Engineer: The target is an SCP-2 sterol transfer family protein from Micromonospora.

Target sequence: MSASIEEFLGELADCPYLQRLARVDGTIRLDLTEDGQIHHWHITITSGTITVSRENRPADCILHGDKALLDAAARGERNLTTAWLTRNLVLEGRVELFRLLERLFPGPPAARNPRDLVPPPSGGQQ

Starting minibinder sequence: DPDTEKQIIEFVKEYSGFLSPEEFEKVMSLIRKLEKGELTPEELLYLEEFISRIFDEALDHYFGEEYEELEQ

Predicted structure:
Amino acid sequence: MSASIEEFLGELADCPYLQRLARVDGTIRLDLTEDGQIHHWHITITSGTITVSRENRPADCILHGDKALLDAAARGERNLTTAWLTRNLVLEGRVELFRLLERLFPGPPAARNPRDLVPPPSGGQQ
Amino acid sequence: DPDTEKQIIEFVKEYSGFLSPEEFEKVMSLIRKLEKGELTPEELLYLEEFISRIFDEALDHYFGEEYEELEQ
């Protein structure tokens, strides 16, 4: 579990090979706002290998949002799909690449399972 | 944001072939409520789960079994 998006991306880039990305070629740019400034991370995925730079270059998918949101996602505290649906995150381009990236983040705790949100049945009489 | 709604709708239309007509109409109804800010928390969770299923279908289509065959 990572404390920040920088740490999370660094850990991904340190992996020599990610089998889940073996069939993936594509680029993602993160444009993350913090303290009124936009920070860029450019992520290149080539057949199981991830490289990350701080370049502001075109990408197949561009994600715009608050850095605090992405930091929280790296800690497993926010759901990025919900953030997109509620317009706290804006996507451009190949939306399917966003899902690939999202699946690499730690998932929310099991407490988000719909069964955990339903009260236990009352009146379980013999 | 009109561009986000259009993006969501286009994505759903492209990758929702596995949904029944009733499920598709339900998803489209929820997207319209989302646009108006009228979703309850339960409806938002339900929509998120649908969208996640559609995302997974899109990944299988784009990167799934056909892509595995090319690796051999």

Analyst: All structures and binding outcomes here are computed predictions, not measurements.

Engineer: Will the target be bound less tightly after mutating the binder from F to I at position 11 and E to T at position 71?

Analyst: No, about equally tightly in the prediction, so the starting design remains the incumbent. In helix 1, I11 keeps the phenylalanine's contact with target V95 and adds W84, suggesting that either hydrophobic side chain serves. Loop position 71, previously free, only grazes target R103.

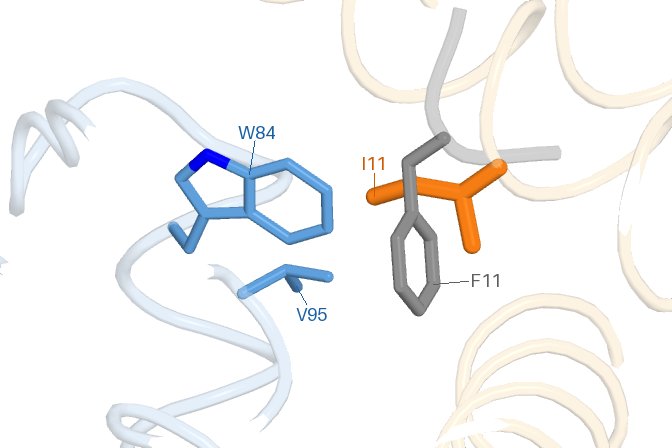
F to I at position 11, with the old side chain gray, the new one orange, and target W84 and V95 blue. Here and below, any dashes link polar atoms that lie close in one sampled model; only those that persist from model to model count as bonds in the text.

Engineer: Is binding worse or better with E to D at position 49 and D to K at position 56?

Analyst: Far worse, as predicted, with no reliable placement of the binder. In helix 3, E49 has no stable partner, but D56 forms a salt bridge with target R99. Lysine probably turns that attraction into repulsion, though the mutations are not separated.

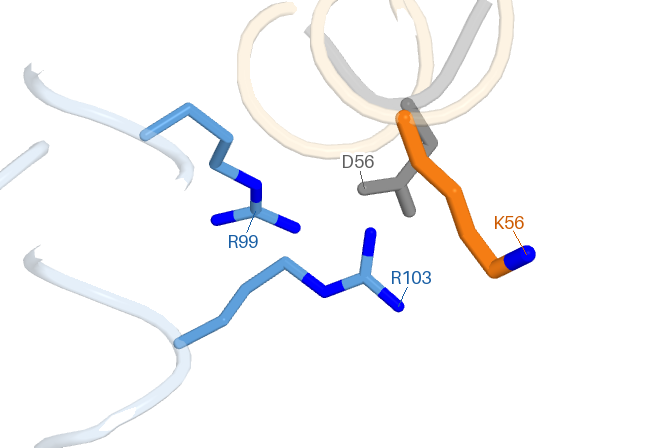
D to K at position 56, overlaid on the earlier pose, with target R99 and R103.

Engineer: Give a verdict on the effect of F to M at position 55, D to W at 56, L to H at 59 and F to E at 63.

Analyst: Decline, predicted to be large, with no dependable complex. The acid that pairs with target R99 disappears, and polar groups replace binder L59 and F63, which both cover target L100. Either loss could hurt, and the methionine's share is unknown.

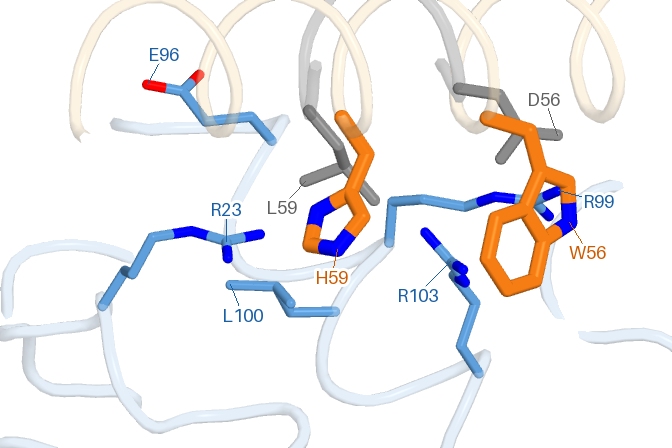
D to W at position 56 and L to H at 59, overlaid on the earlier pose, with target E96, R99, L100 and R103.

Engineer: Do D to W at position 56, F to W at 63, Y to R at 67 and E to D at 68 make the binder less effective?

Analyst: Yes, far less effective in the model, which cannot place it reliably. The bridge to target R99 is again removed. Binder F63 and Y67 both rest against target V24, where extra bulk or charge may fit poorly.

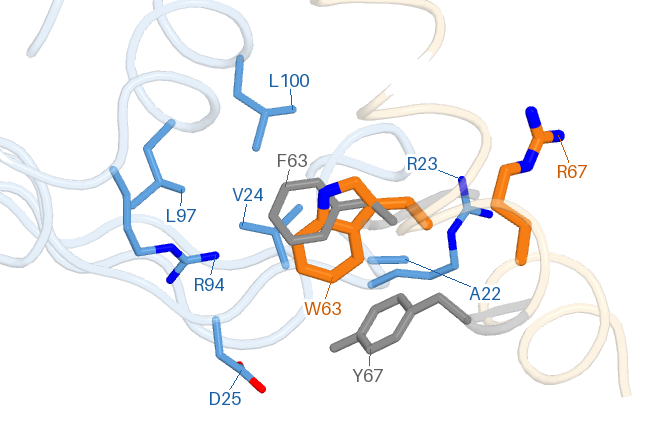
F to W at position 63 and Y to R at 67, overlaid on the earlier pose, with target R23, V24, L97 and L100.

Engineer: Will binding be looser after E to Q at position 35 and E to R at position 71?

Analyst: No, it is expected to be about as tight, and the incumbent stays. Position 35 in helix 2 only brushes target R87 either way. Binder R71 approaches the like-charged target R103, without evident net cost.

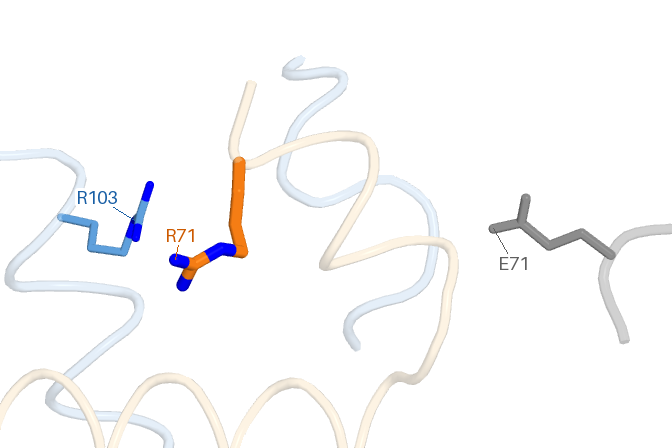
E to R at position 71 beside target R103, with the old binder overlaid on the new pose.

Engineer: Is binding worse or better with D to S at position 1 and L to D at position 45?

Analyst: Better, by prediction, and this variant becomes the incumbent. Position 1 still skims target R87. Position 45 in helix 3 loses a faint contact with target L117, while neighboring L44 gains packing against target L85. These small shifts do not clearly explain the gain.

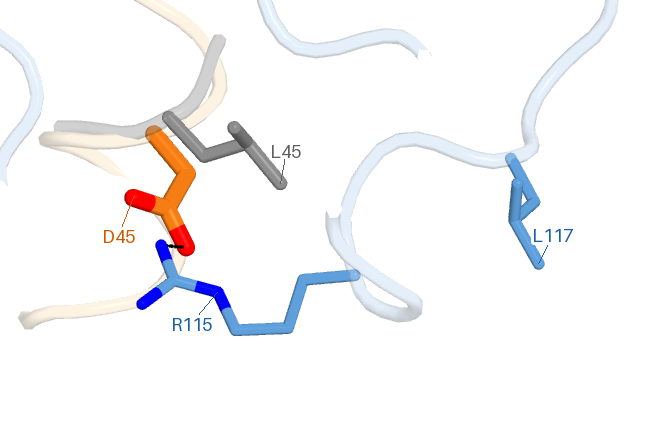
L to D at position 45, with target R115 and L117.

Engineer: What follows from F to M at position 55?

Analyst: Improvement in predicted binding, so M55 is carried forward. This helix 3 residue keeps target V95, F98 and R99 as partners and exchanges W84 for T81. A flexible hydrophobic chain may fit this patch better than a rigid ring.

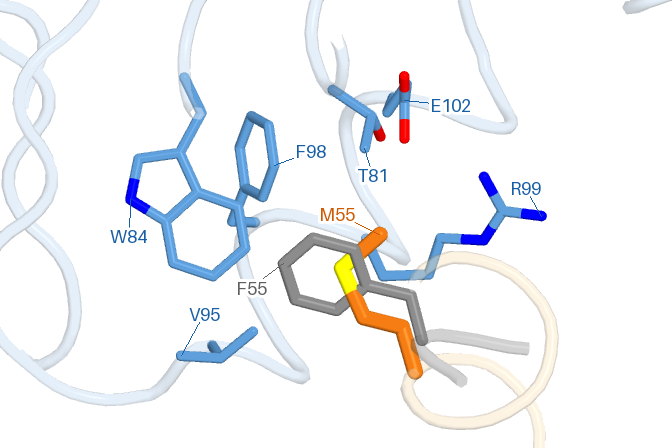
F to M at position 55, with target T81, W84, V95, F98 and R99.

Engineer: Is the binder less effective with D to E at position 45, S to A at 52, Y to N at 62 and F to M at 63?

Analyst: Yes, less effective as modelled. In this incumbent, D45 forms a salt bridge with target R115, which E45 lacks. N62 retains little of the tyrosine's packing against target E96, and M63 gives up target E96 and L97 while gaining R23. Any of these losses might contribute.

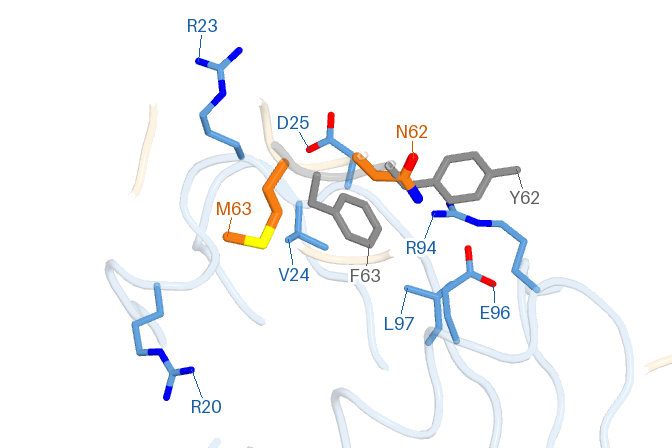
F to M at position 63 and Y to N at 62, with target R23, V24, E96 and L97.

Engineer: Will the target be held less tightly after L to M at position 47 and E to H at position 48?

Analyst: Yes, less tightly in the prediction. Both helix 3 positions keep their partners: M47 lies against target L85, and H48 still hydrogen-bonds to target N79 and touches T81, adding T82. Binder Y62 loses target E96, but the local contacts offer no clear explanation.

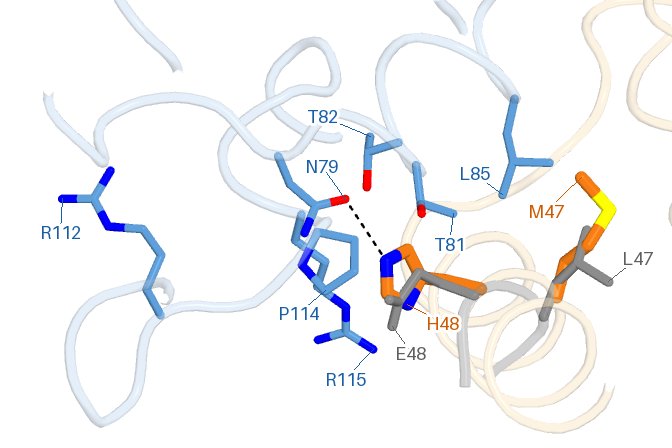
E to H at position 48 and L to M at 47, with target N79, T81, T82 and L85.

Engineer: Is binding worse or better with L to K at position 47?

Analyst: Far worse by prediction, with no trustworthy bound arrangement. Binder L47 sits against target L85, and lysine would bring a charge into that hydrophobic contact. It might also disturb the binder's own helix packing.

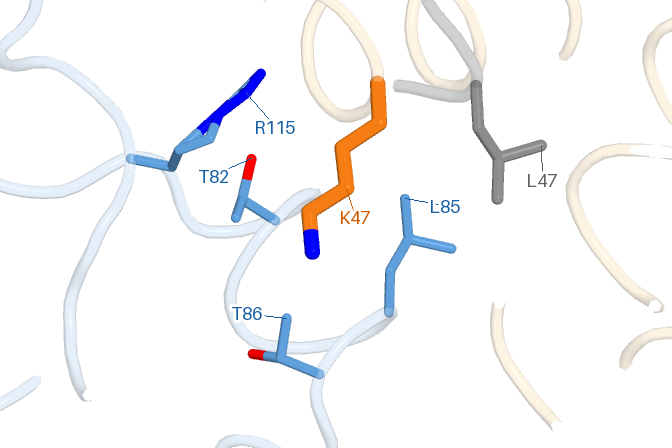
L to K at position 47, overlaid on the earlier pose, with target T82, L85 and T86.

Engineer: Sum up P to D at position 2, L to I at 39, L to A at 59 and Y to N at 62.

Analyst: Improvement, as computed, and all four join the incumbent. Loop positions 2 and 39 make no lasting target contact. In helix 3, L59 touches target E96, R99, L100 and R103, whereas alanine keeps only L100. N62 adds a hydrogen bond to target E96. Less crowding or the new bond could help, but neither is isolated.

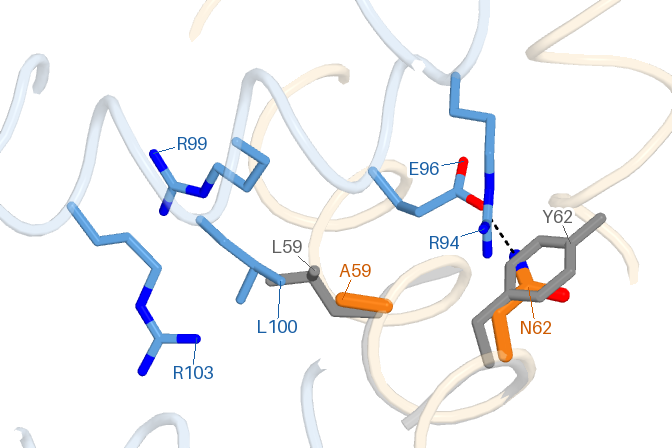
L to A at position 59 and Y to N at 62, with target E96, R99, L100 and R103.

Engineer: Do E to R at position 48 and A to V at position 58 render the binder less effective?

Analyst: Yes, it is predicted to be less effective. R48 loses the hydrogen bond to target N79, and binder I51 comes away from target T81 and L85, although V58 gains packing against target E96. The long arginine may unsettle the hydrophobic contacts nearby.

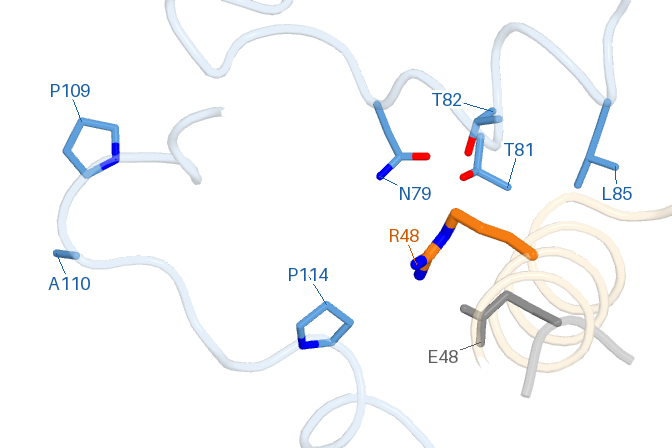
E to R at position 48, with target N79, T81, T82 and L85.

Engineer: Will the target be bound less tightly after F to M at position 63 alone?

Analyst: Yes, less tightly as modelled. At the end of helix 3, the ring spans target V24, R94, E96, L97 and L100, while methionine reaches only V24. This site seems to suit a broad, flat side chain.

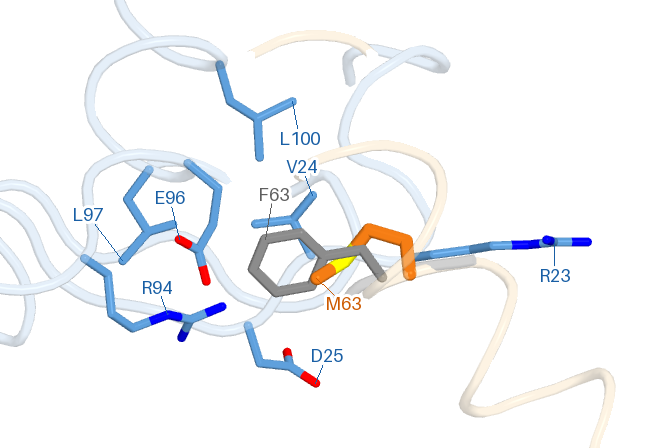
F to M at position 63, with target V24, R94, E96, L97 and L100.

Engineer: Is binding worse or better with L to S at position 44, A to R at 59, G to Q at 64 and E to R at 66?

Analyst: Far worse in the prediction, which finds no convincing complex. Serine probably sacrifices the packing of L44 against target T82 and T86, and R59 would put bulk and positive charge near target R99 and R103. The two loop mutations may also contribute.

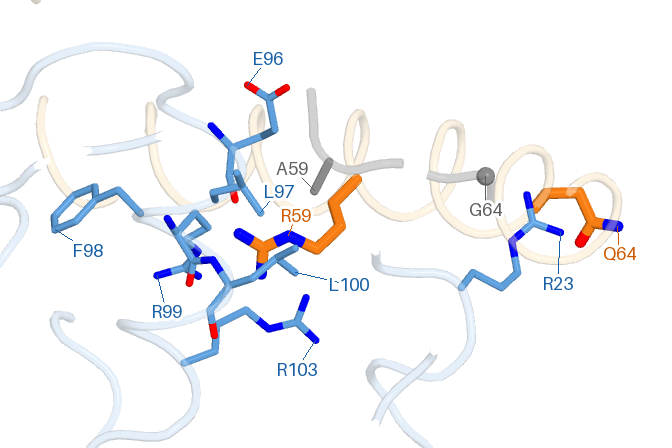
A to R at position 59 and G to Q at 64, overlaid on the earlier pose, with target R23, R99, L100 and R103.

Engineer: What verdict describes the effect of E to T at position 48?

Analyst: None, or nearly none, in predicted binding, so E48 stays. Threonine keeps contact with target T81, hydrogen-bonds to T82 instead of N79, and removes a negative charge near target E102. The N79 bond therefore appears replaceable.

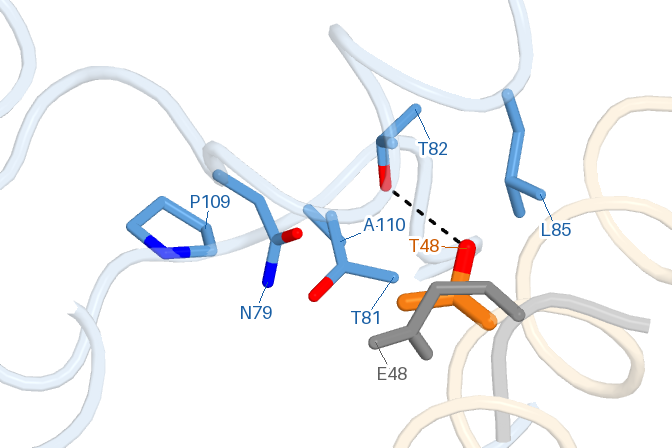
E to T at position 48, with target N79, T81 and T82.

Engineer: Does I to V at position 51 make the binder less effective?

Analyst: No, about equally effective in the model, and the incumbent keeps I51. Valine preserves this helix 3 position's packing against target T81 and L85 and adds W84, so a slightly smaller branched side chain seems sufficient.

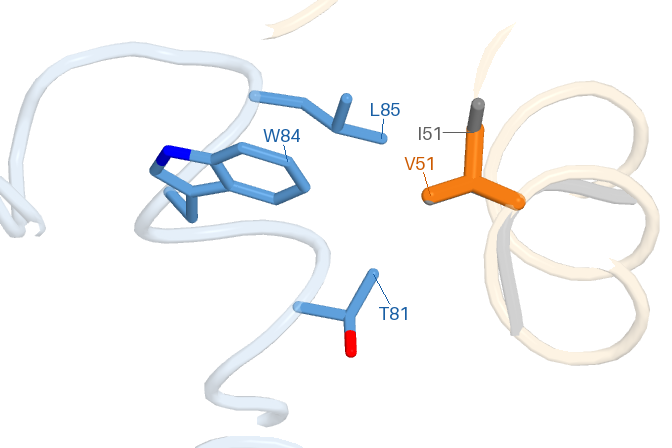
I to V at position 51, with target T81, W84 and L85.

Engineer: Will binding be looser after Q to S at position 7, L to I at 34, E to I at 48 and E to S at 69?

Analyst: Yes, it is predicted to be far looser. In helix 1, Q7 hydrogen-bonds to target W84 and the backbone of L91; serine, apparently too short, loses both bonds. I34 still meets target L85, while I48 trades its hydrogen bond for packing against target T82, L85 and A110. Losing Q7 is a plausible cause, though not an isolated one.

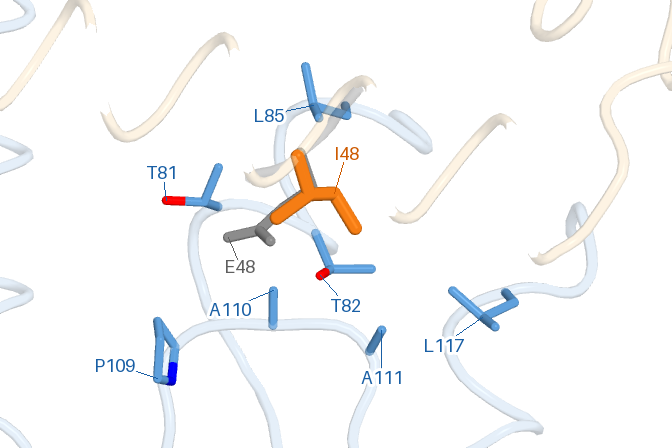
E to I at position 48, with target T81, T82, L85 and A110.

Engineer: Is binding worse or better with D to E at position 56 and A to N at position 59?

Analyst: Far worse as computed, and the binder shifts. E56 forms salt bridges with target R20 and R103 instead of R99 and R103, and N59 hydrogen-bonds to target R99. Binder F11 and M55 both lose target V95, so the new polar contacts may come at the expense of hydrophobic packing.

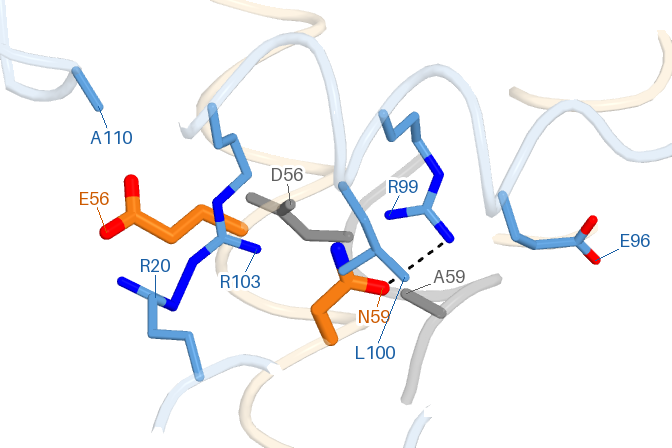
D to E at position 56 and A to N at 59, with target R20, R99, L100 and R103.

Engineer: Which design is best overall?

Analyst: The incumbent carrying S1, D2, I39, D45, M55, A59 and N62. It is predicted to bind far better than the start, with a confidently modelled interface.

Its sequence: SDDTEKQIIEFVKEYSGFLSPEEFEKVMSLIRKLEKGEITPEELDYLEEFISRIMDEAADHNFGEEYEELEQ

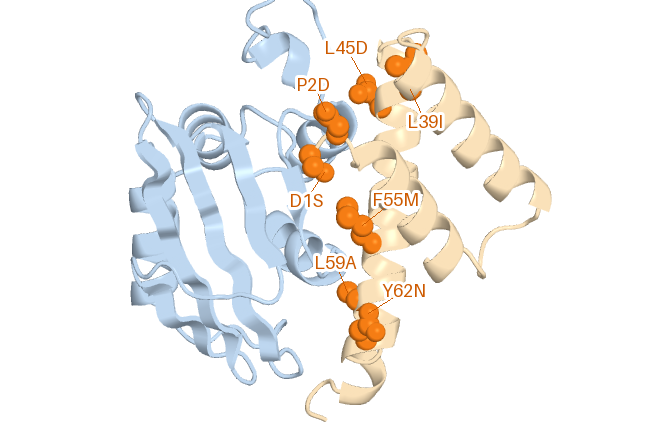
The whole final complex, with the target pale blue, the binder pale orange and side chains that differ from the start as orange spheres.

Engineer: What does this target want from a binder?

Analyst: The predictions favor hydrophobic cover over target W84, L85 and V95, supplied by binder I8, F11, L34, L47 and I51, with L44 against target T82 and T86. Single mutations support flexible methionine over phenylalanine at binder position 55, but the reverse at 63. Valine is tolerated at 51.

The favored polar contacts are binder Q7 with target W84 and L91, binder D56 with target R99 and R103, and a hydrogen-bonding glutamate or threonine at 48. Small A59 and polar N62 belong to the best design, though their support comes only from a combined change.

The predictions disfavor lysine at 47 and methionine at 63. Less certainly, because other mutations accompany them, they argue against replacing D56, shortening Q7, placing histidine, arginine or isoleucine at 48, or putting larger polar side chains at 59.